Researcher: The target is the archaeal cell division protein SepF: MALDFLKSEENDEPTPDNSEFVELDAEPSDAENRDVTIRAETLNELDDVDRAQKHLRNGDIVWVNIKQLRGRDMSNLKRAVKRLRKTVQSVDGDMAGVDEDWIIASPSYASIARSEG

The starting design is a minibinder of 82 residues: SANSLTLLKIKLKNALFWARIYSEELEERLKELMEKVSSFSEEQKEKVSEVADRVAKAGGDLSEEEAEKIIKELEEIAKENN

Structure prediction before any mutation:
């Protein structure tokens, strides 16, 4: 049972306090990142879709929660979805619904696979 | 084949998501078709598949008039071999 490792207390002694946090990855900061950003947005009113549209045009994948707007104002939900769809089309992207509450949209480099389950 | 029925059901679930945003009547018709689709002929299945694709491609742009035309088309498909 050695594990002890807990001897880590080592907090102070053996290891440096900086331990792993530091050498995590030299590359993430250079990798910029992960190359692809996924944004989550919630629609509470019509104009909230503007943020999802902007992110999609900037090359991000977006997850858009439509639950609040659907419960509040179905007409504005229809308008928001229409705007998002037009942006997806303009970037040659893809767009799919998940469950009843989420729309996922992607730029052209990714497609959204659908499955029954 | 079995894979084609599975793919059709996937298309219908996708179309149901979008139909719920457009029209409750369209959603109800698609749900009714989904319950019967395994007993449809291959020609009926193909026509339903084409309609499901149109609903999903329309996204947020399906007008009420277009939705009503699609509803009538689905009703005709379901009665085709009667």
């Amino acid at each position: 049972m050695a594990l002890d490792f807990l001897k880590s207390e080592e907090n102070d002694e053996p290891t440096p306090d900086n331990s792993e946090f530091v050498e995590l990855d030299a590359e993430p900061s250079d990798a910029e990142n992960r190359d692809v950003t996924i944004r989550a947005e919630t629609l509470n009113e019509l104009d909230d879709v503007d943020r999802a549209q902007k992110h999609l045009r900037n090359g991000d994948i977006v997850w858009v929660n439509i639950k609040q707007l659907r419960g509040r104002d179905m007409s504005n939900l229809k308008r928001a979805v229409k705007r998002l769809r037009k942006t997806v089309q303009s970037v040659d992207g893809d767009m799919a619904g998940v469950d009843e509450d989420w729309i996922i949209a992607s730029p052209s480099y990714a497609s959204i696979a659908r499955s029954e389950g | 084949s079995a894979n084609s029925l599975t793919l059709l059901k996937i298309k219908l679930k996708n179309a149901l998501f979008w139909a719920r945003i457009y029209s409750e009547e369209l959603e109800e018709r698609l749900k009714e078709l989904m319950e019967k689709v395994s007993s449809f002929s291959e020609e009926q299945k193909e026509k339903v598949s084409e309609v499901a694709d149109r609903v999903a491609k329309a996204g947020g742009d399906l007008s009420e008039e277009e939705a009503e035309k699609i509803i009538k088309e689905l009703e005709e498909i379901a009665k085709e071999n009667n």

Where do they meet?

Modeller: Every structure and binding outcome discussed here is a computational prediction, not a measurement. The site combines strand residues of SepF with nearby helices and loops. On binder helix 1, F17 lies against target I66, G97, D99, E100, W102 and I103, while W18 covers target M95, A96 and I103, and I10 meets target S115. Binder R20 forms a salt bridge with target E100 but sits near the like charge of target R70. Binder Y22 and K57 make backbone hydrogen bonds with target K78 and R85, respectively.

Researcher: Call the best design so far the reference, and make each step from it. What does the substitution N14->Y do?

Modeller: Predicted binding is essentially unchanged. On helix 1, N14 only grazes target G97 and R114. The larger tyrosine rests against R114, but brings no clear gain, so the reference keeps asparagine.

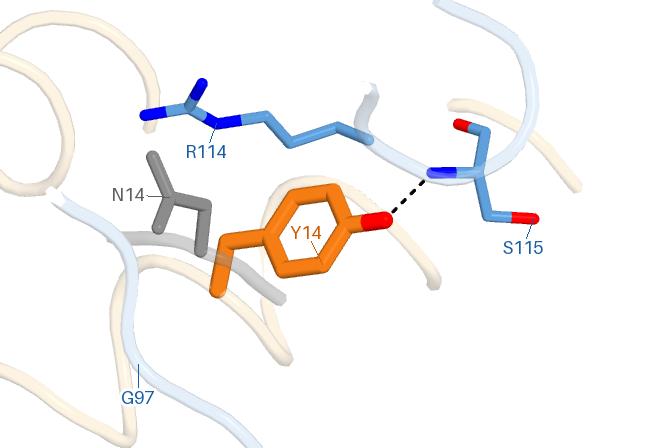
N14->Y near target G97, R114 and S115, with the old side chain gray, the new one orange and target residues blue. Only one of the repeated predictions is pictured each time, with dashes for its possible hydrogen bonds; the description keeps to bonds found in a majority of the models.

Researcher: What about I10->H + F17->I?

Modeller: The modelled interface deteriorates, and the pair is dropped. I10 touches target S115 and F17 fills the patch around target W102, whereas the variant cannot be placed reliably. Losing the aromatic ring may matter, but neither substitution is isolated.

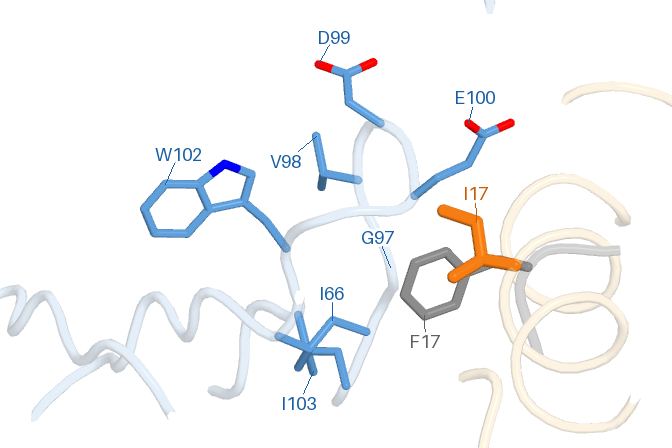
F17->I beside target I66, G97, W102 and I103.

Researcher: And A56->D?

Modeller: It is predicted to strengthen binding. On helix 3, alanine has no lasting target contact, while aspartate forms a salt bridge with R114 in a target loop. That charge pairing probably explains the gain, and D56 joins the reference.

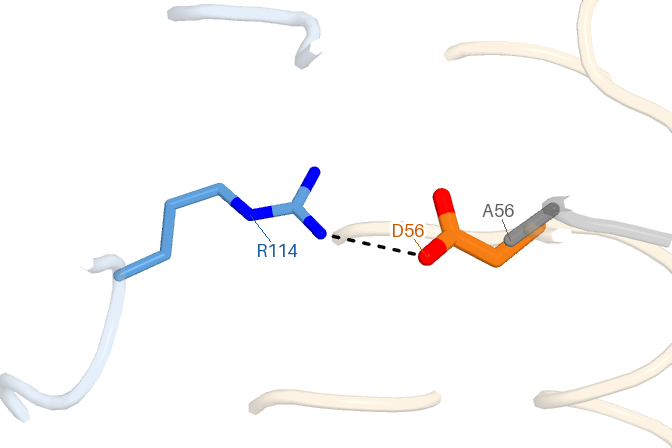
A56->D beside target R114.

Researcher: How does N14->Y fare with D56 present?

Modeller: Here it is predicted to be deleterious, so N14 stays. Asparagine brushes target R114, and the tyrosine variant has no dependable placement. The contacts do not explain the difference from the earlier result.

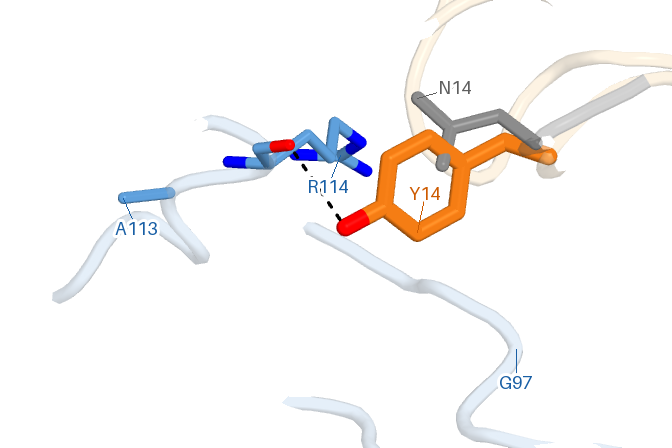
N14->Y with target G97, A113 and R114.

Researcher: What happens with E27->K + D56->R?

Modeller: Predicted binding is sharply reduced, and neither is kept. E27, on helix 2, has no steady partner on the target, but D56 pairs with target R114. The variant's position is uncertain, though replacing that attraction with repulsion is a plausible cause.

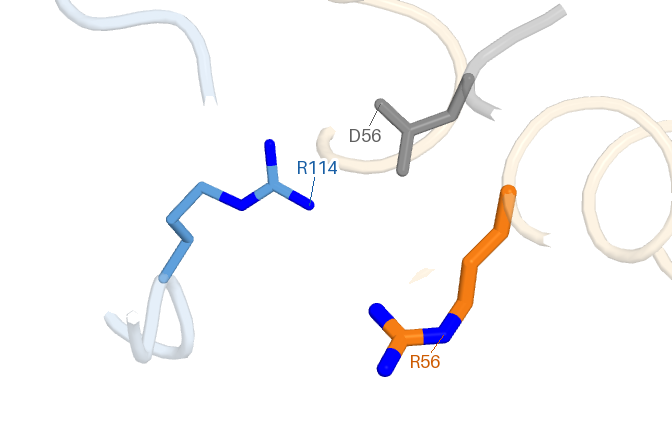
D56->R near target R114, with the variant overlaid on the earlier pose.

Researcher: What does L7->A do?

Modeller: It is predicted to be neutral. Neither leucine nor alanine at this helix 1 position touches the target consistently, and the reference stands.

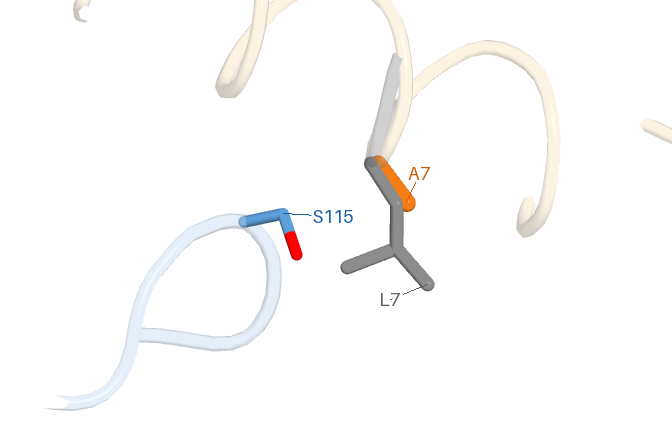
L7->A near target S115, with the old binder overlaid on the new pose.

Researcher: And L7->A + N14->Y together?

Modeller: The modelled interface improves greatly, and both enter the reference. Where N14 skimmed target R114, Y14 packs against target A96 and R114, as suits a broad ring beside a methyl group and an arginine. A7 still makes no steady contact, and binder I21 loses its packing against target I66 and L77. On the same reference, neither substitution helps alone, so the gain belongs to the combination. The contacts do not show why A7 is needed.

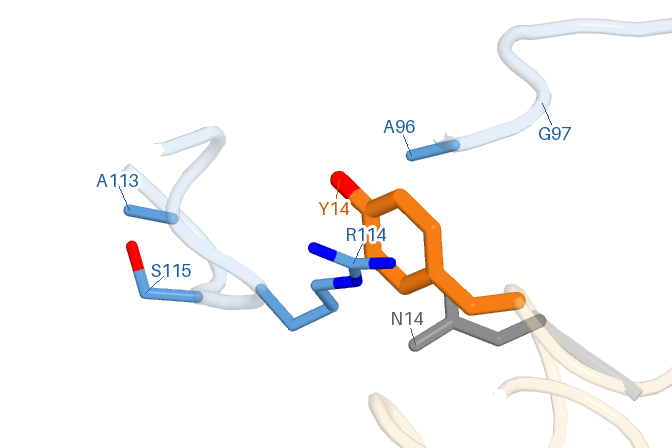
N14->Y among target A96, G97, R114 and S115.

Researcher: How about I10->E + G60->W?

Modeller: The pair is computed to be highly unfavorable and is discarded. In the reference, I10 lies along target R114, S115 and E116, and loop residue G60 lightly touches target V81. No trustworthy pose emerges for the variant. Glutamate might repel E116, or tryptophan might crowd the loop.

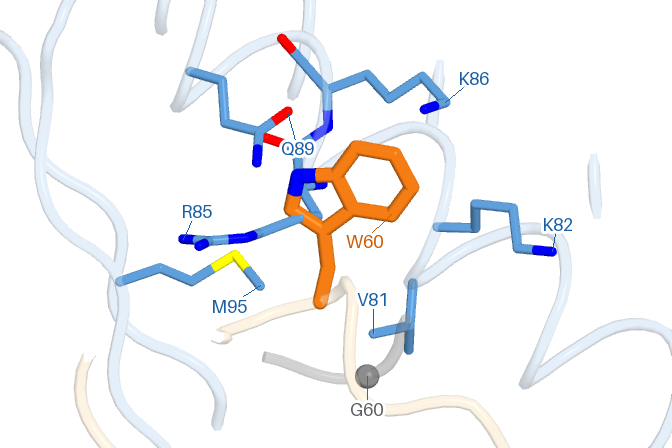
G60->W near target V81, R85 and M95, with the variant overlaid on the earlier pose.

Researcher: What follows from Y14->G + D56->K?

Modeller: They are predicted to weaken binding greatly, so the reference holds. Glycine gives up the ring's packing against target A96 and R114, while lysine replaces the salt bridge with a positive charge close to R114. Both plausibly contribute, in unknown shares.

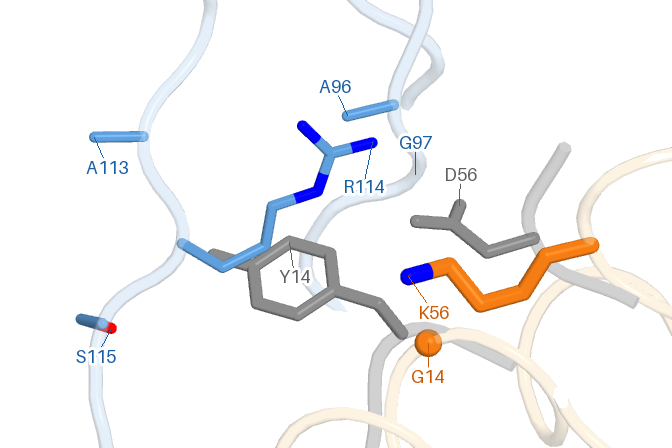
Y14->G + D56->K with target A96, G97 and R114.

Researcher: And F17->H + D56->K?

Modeller: The modelled interface deteriorates severely, and both are rejected. The variant has no reliable pose from which to read contacts. Histidine is more polar than F17 and may suit target I66, W102 and I103 poorly, while lysine again removes the acidic partner of target R114.

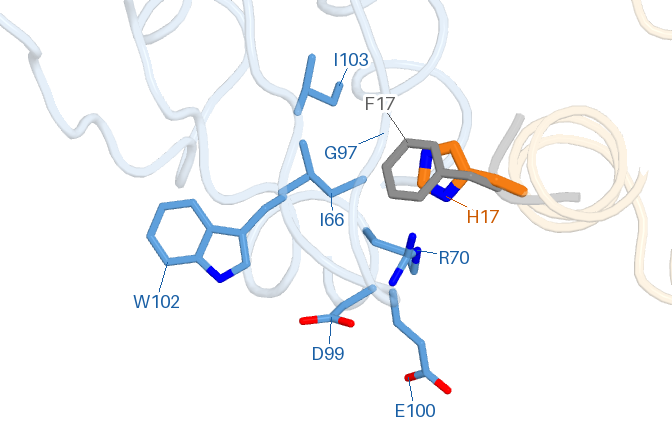
F17->H near target I66, W102 and I103, with the variant overlaid on the earlier pose.

Researcher: What about R20->L + A58->S?

Modeller: This step is predicted to be strongly deleterious and is not carried forward. R20 packs and pairs with target E100, whereas A58, on helix 3, only brushes target R85. The new arrangement is uncertain. Leucine cannot form a salt bridge, which makes it the likelier cause, but serine may contribute.

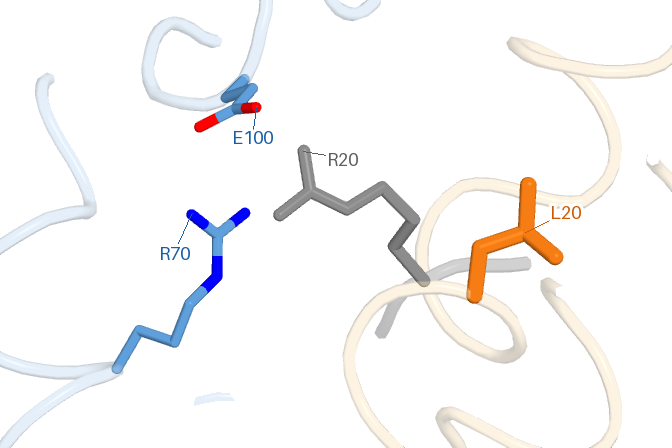
R20->L near target R70 and E100, with the variant overlaid on the earlier pose.

Researcher: How does R20->V + D61->K compare?

Modeller: Predicted binding is greatly reduced, leaving the reference as it is. Binder loop residue D61 lies against target K82 and R85 and forms a salt bridge with K82. The variant cannot be positioned with confidence, but lysine would presumably be repelled there, and valine cannot replace arginine's pairing with target E100.

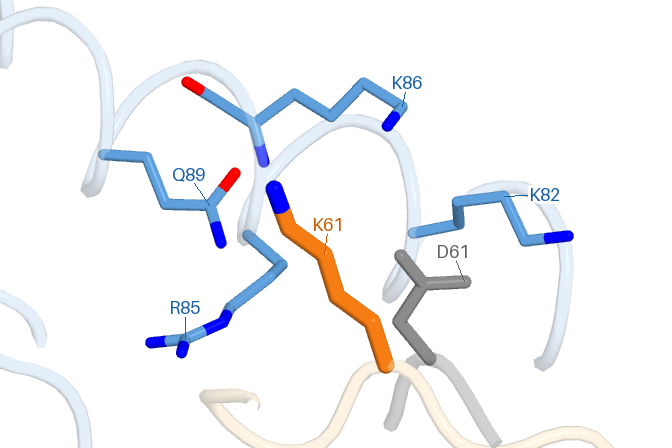
D61->K near target K82, R85 and K86, with the variant overlaid on the earlier pose.

Researcher: What does F17->V do alone?

Modeller: It is computed to be very unfavorable, so F17 stays. The ring spans target I66, G97 through E100, W102 and I103, and with valine the binder finds no convincing placement. A short, branched side chain probably cannot cover this patch, despite being hydrophobic.

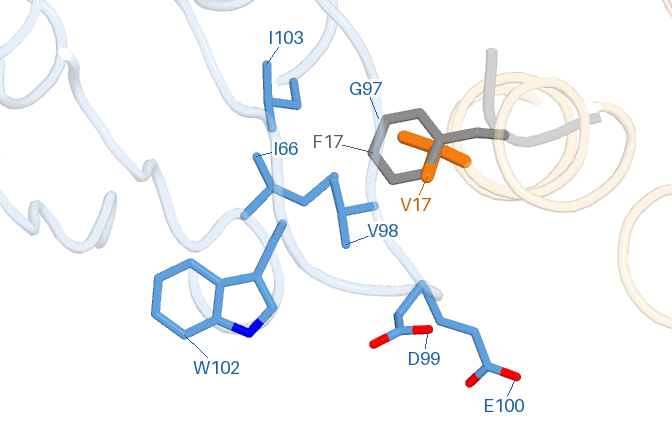
F17->V among target I66, V98, W102 and I103.

Researcher: And R20->M + D56->E?

Modeller: Together they are predicted to weaken binding substantially, and neither is retained. R20 and D56 bridge to target E100 and R114, respectively, while the variant's contacts are unresolved. Methionine removes a charge, whereas glutamate keeps one on a longer arm. This step cannot tell us whether glutamate alone would be tolerated.

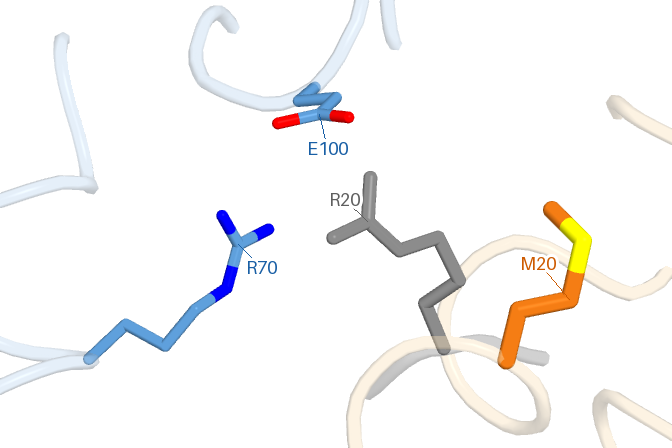
R20->M near target R70 and E100, with the variant overlaid on the earlier pose.

Researcher: What about F17->Y?

Modeller: The modelled interface deteriorates sharply, and the reference keeps phenylalanine. The binder adopts a different pose, with tyrosine lying against target R70 and E100 and hydrogen bonding to R70 and the E100 backbone. The ring's packing against target I66, W102 and I103 is gone. The original patch probably accommodates the hydroxyl poorly, and the new bonds do not appear to compensate.

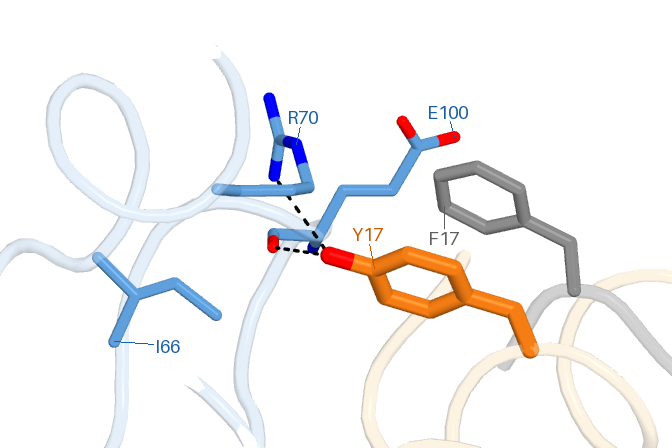
F17->Y near target I66, R70 and E100, with the old binder overlaid on the new pose.

Researcher: How does Y22->V + G59->L fare?

Modeller: Predicted binding is improved, and both join the reference. Position 22, on helix 1, only skims target K78 with either side chain. In the binder loop, G59 grazes target V81, R85 and M95, whereas L59 packs against R85 and M95 and makes a backbone hydrogen bond with R85. Binder K57 loses its own backbone bond to R85. Leucine's added nonpolar surface may explain the gain, but the substitutions are not separated.

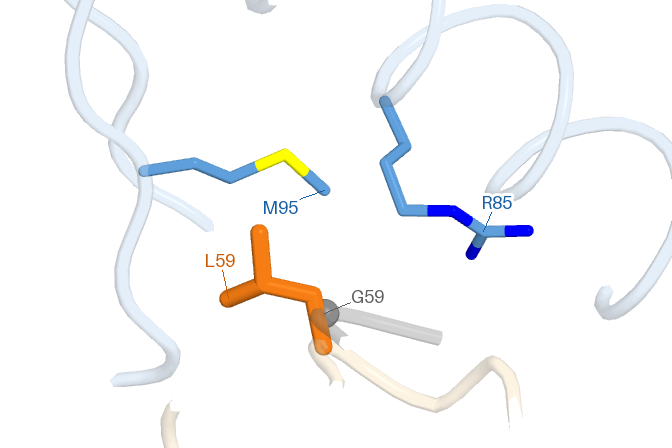
G59->L beside target R85 and M95.

Researcher: Which design is best overall?

Modeller: It carries L7->A + N14->Y + Y22->V + A56->D + G59->L. Its interface is modelled with confidence, and predicted binding is greatly improved over the start.

Its sequence is: SANSLTALKIKLKYALFWARIVSEELEERLKELMEKVSSFSEEQKEKVSEVADRVDKALGDLSEEEAEKIIKELEEIAKENN

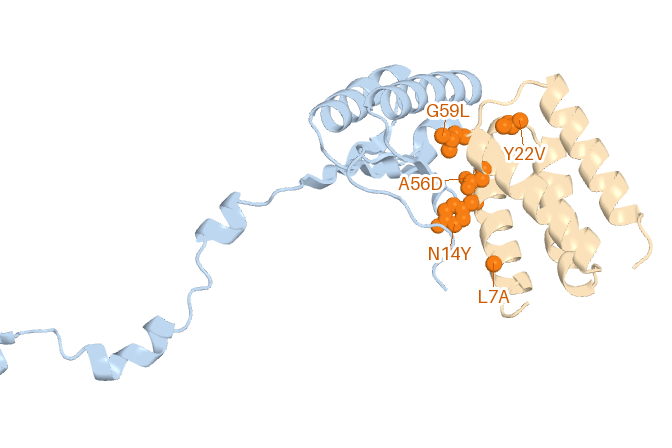
The whole final complex, with the target pale blue, the binder pale orange and side chains that differ from the start as orange spheres.

Researcher: What does this target want from a binder?

Modeller: The predictions favor an aromatic core on helix 1. Phenylalanine at 17 covers the patch around target I66, W102 and I103. W18, though never varied, lies against target V81, M95 through G97, and I103. Tyrosine at 14 meets target A96, G97 and R114, but is favored only alongside alanine at 7.

Around that core, they favor complementary charges: binder R20 with target E100, D56 with target R114, and D61 with target R85, its salt bridge partner in the final design. Only D56 is supported by a single substitution. Leucine at 59, favored together with valine at 22, adds packing against target R85 and M95.

The predictions argue most directly against shrinking F17 to valine or giving it a hydroxyl. From paired substitutions, they also suggest avoiding positive charges at 56 and 61, uncharged side chains at 20, and glutamate at 10 combined with tryptophan at 60.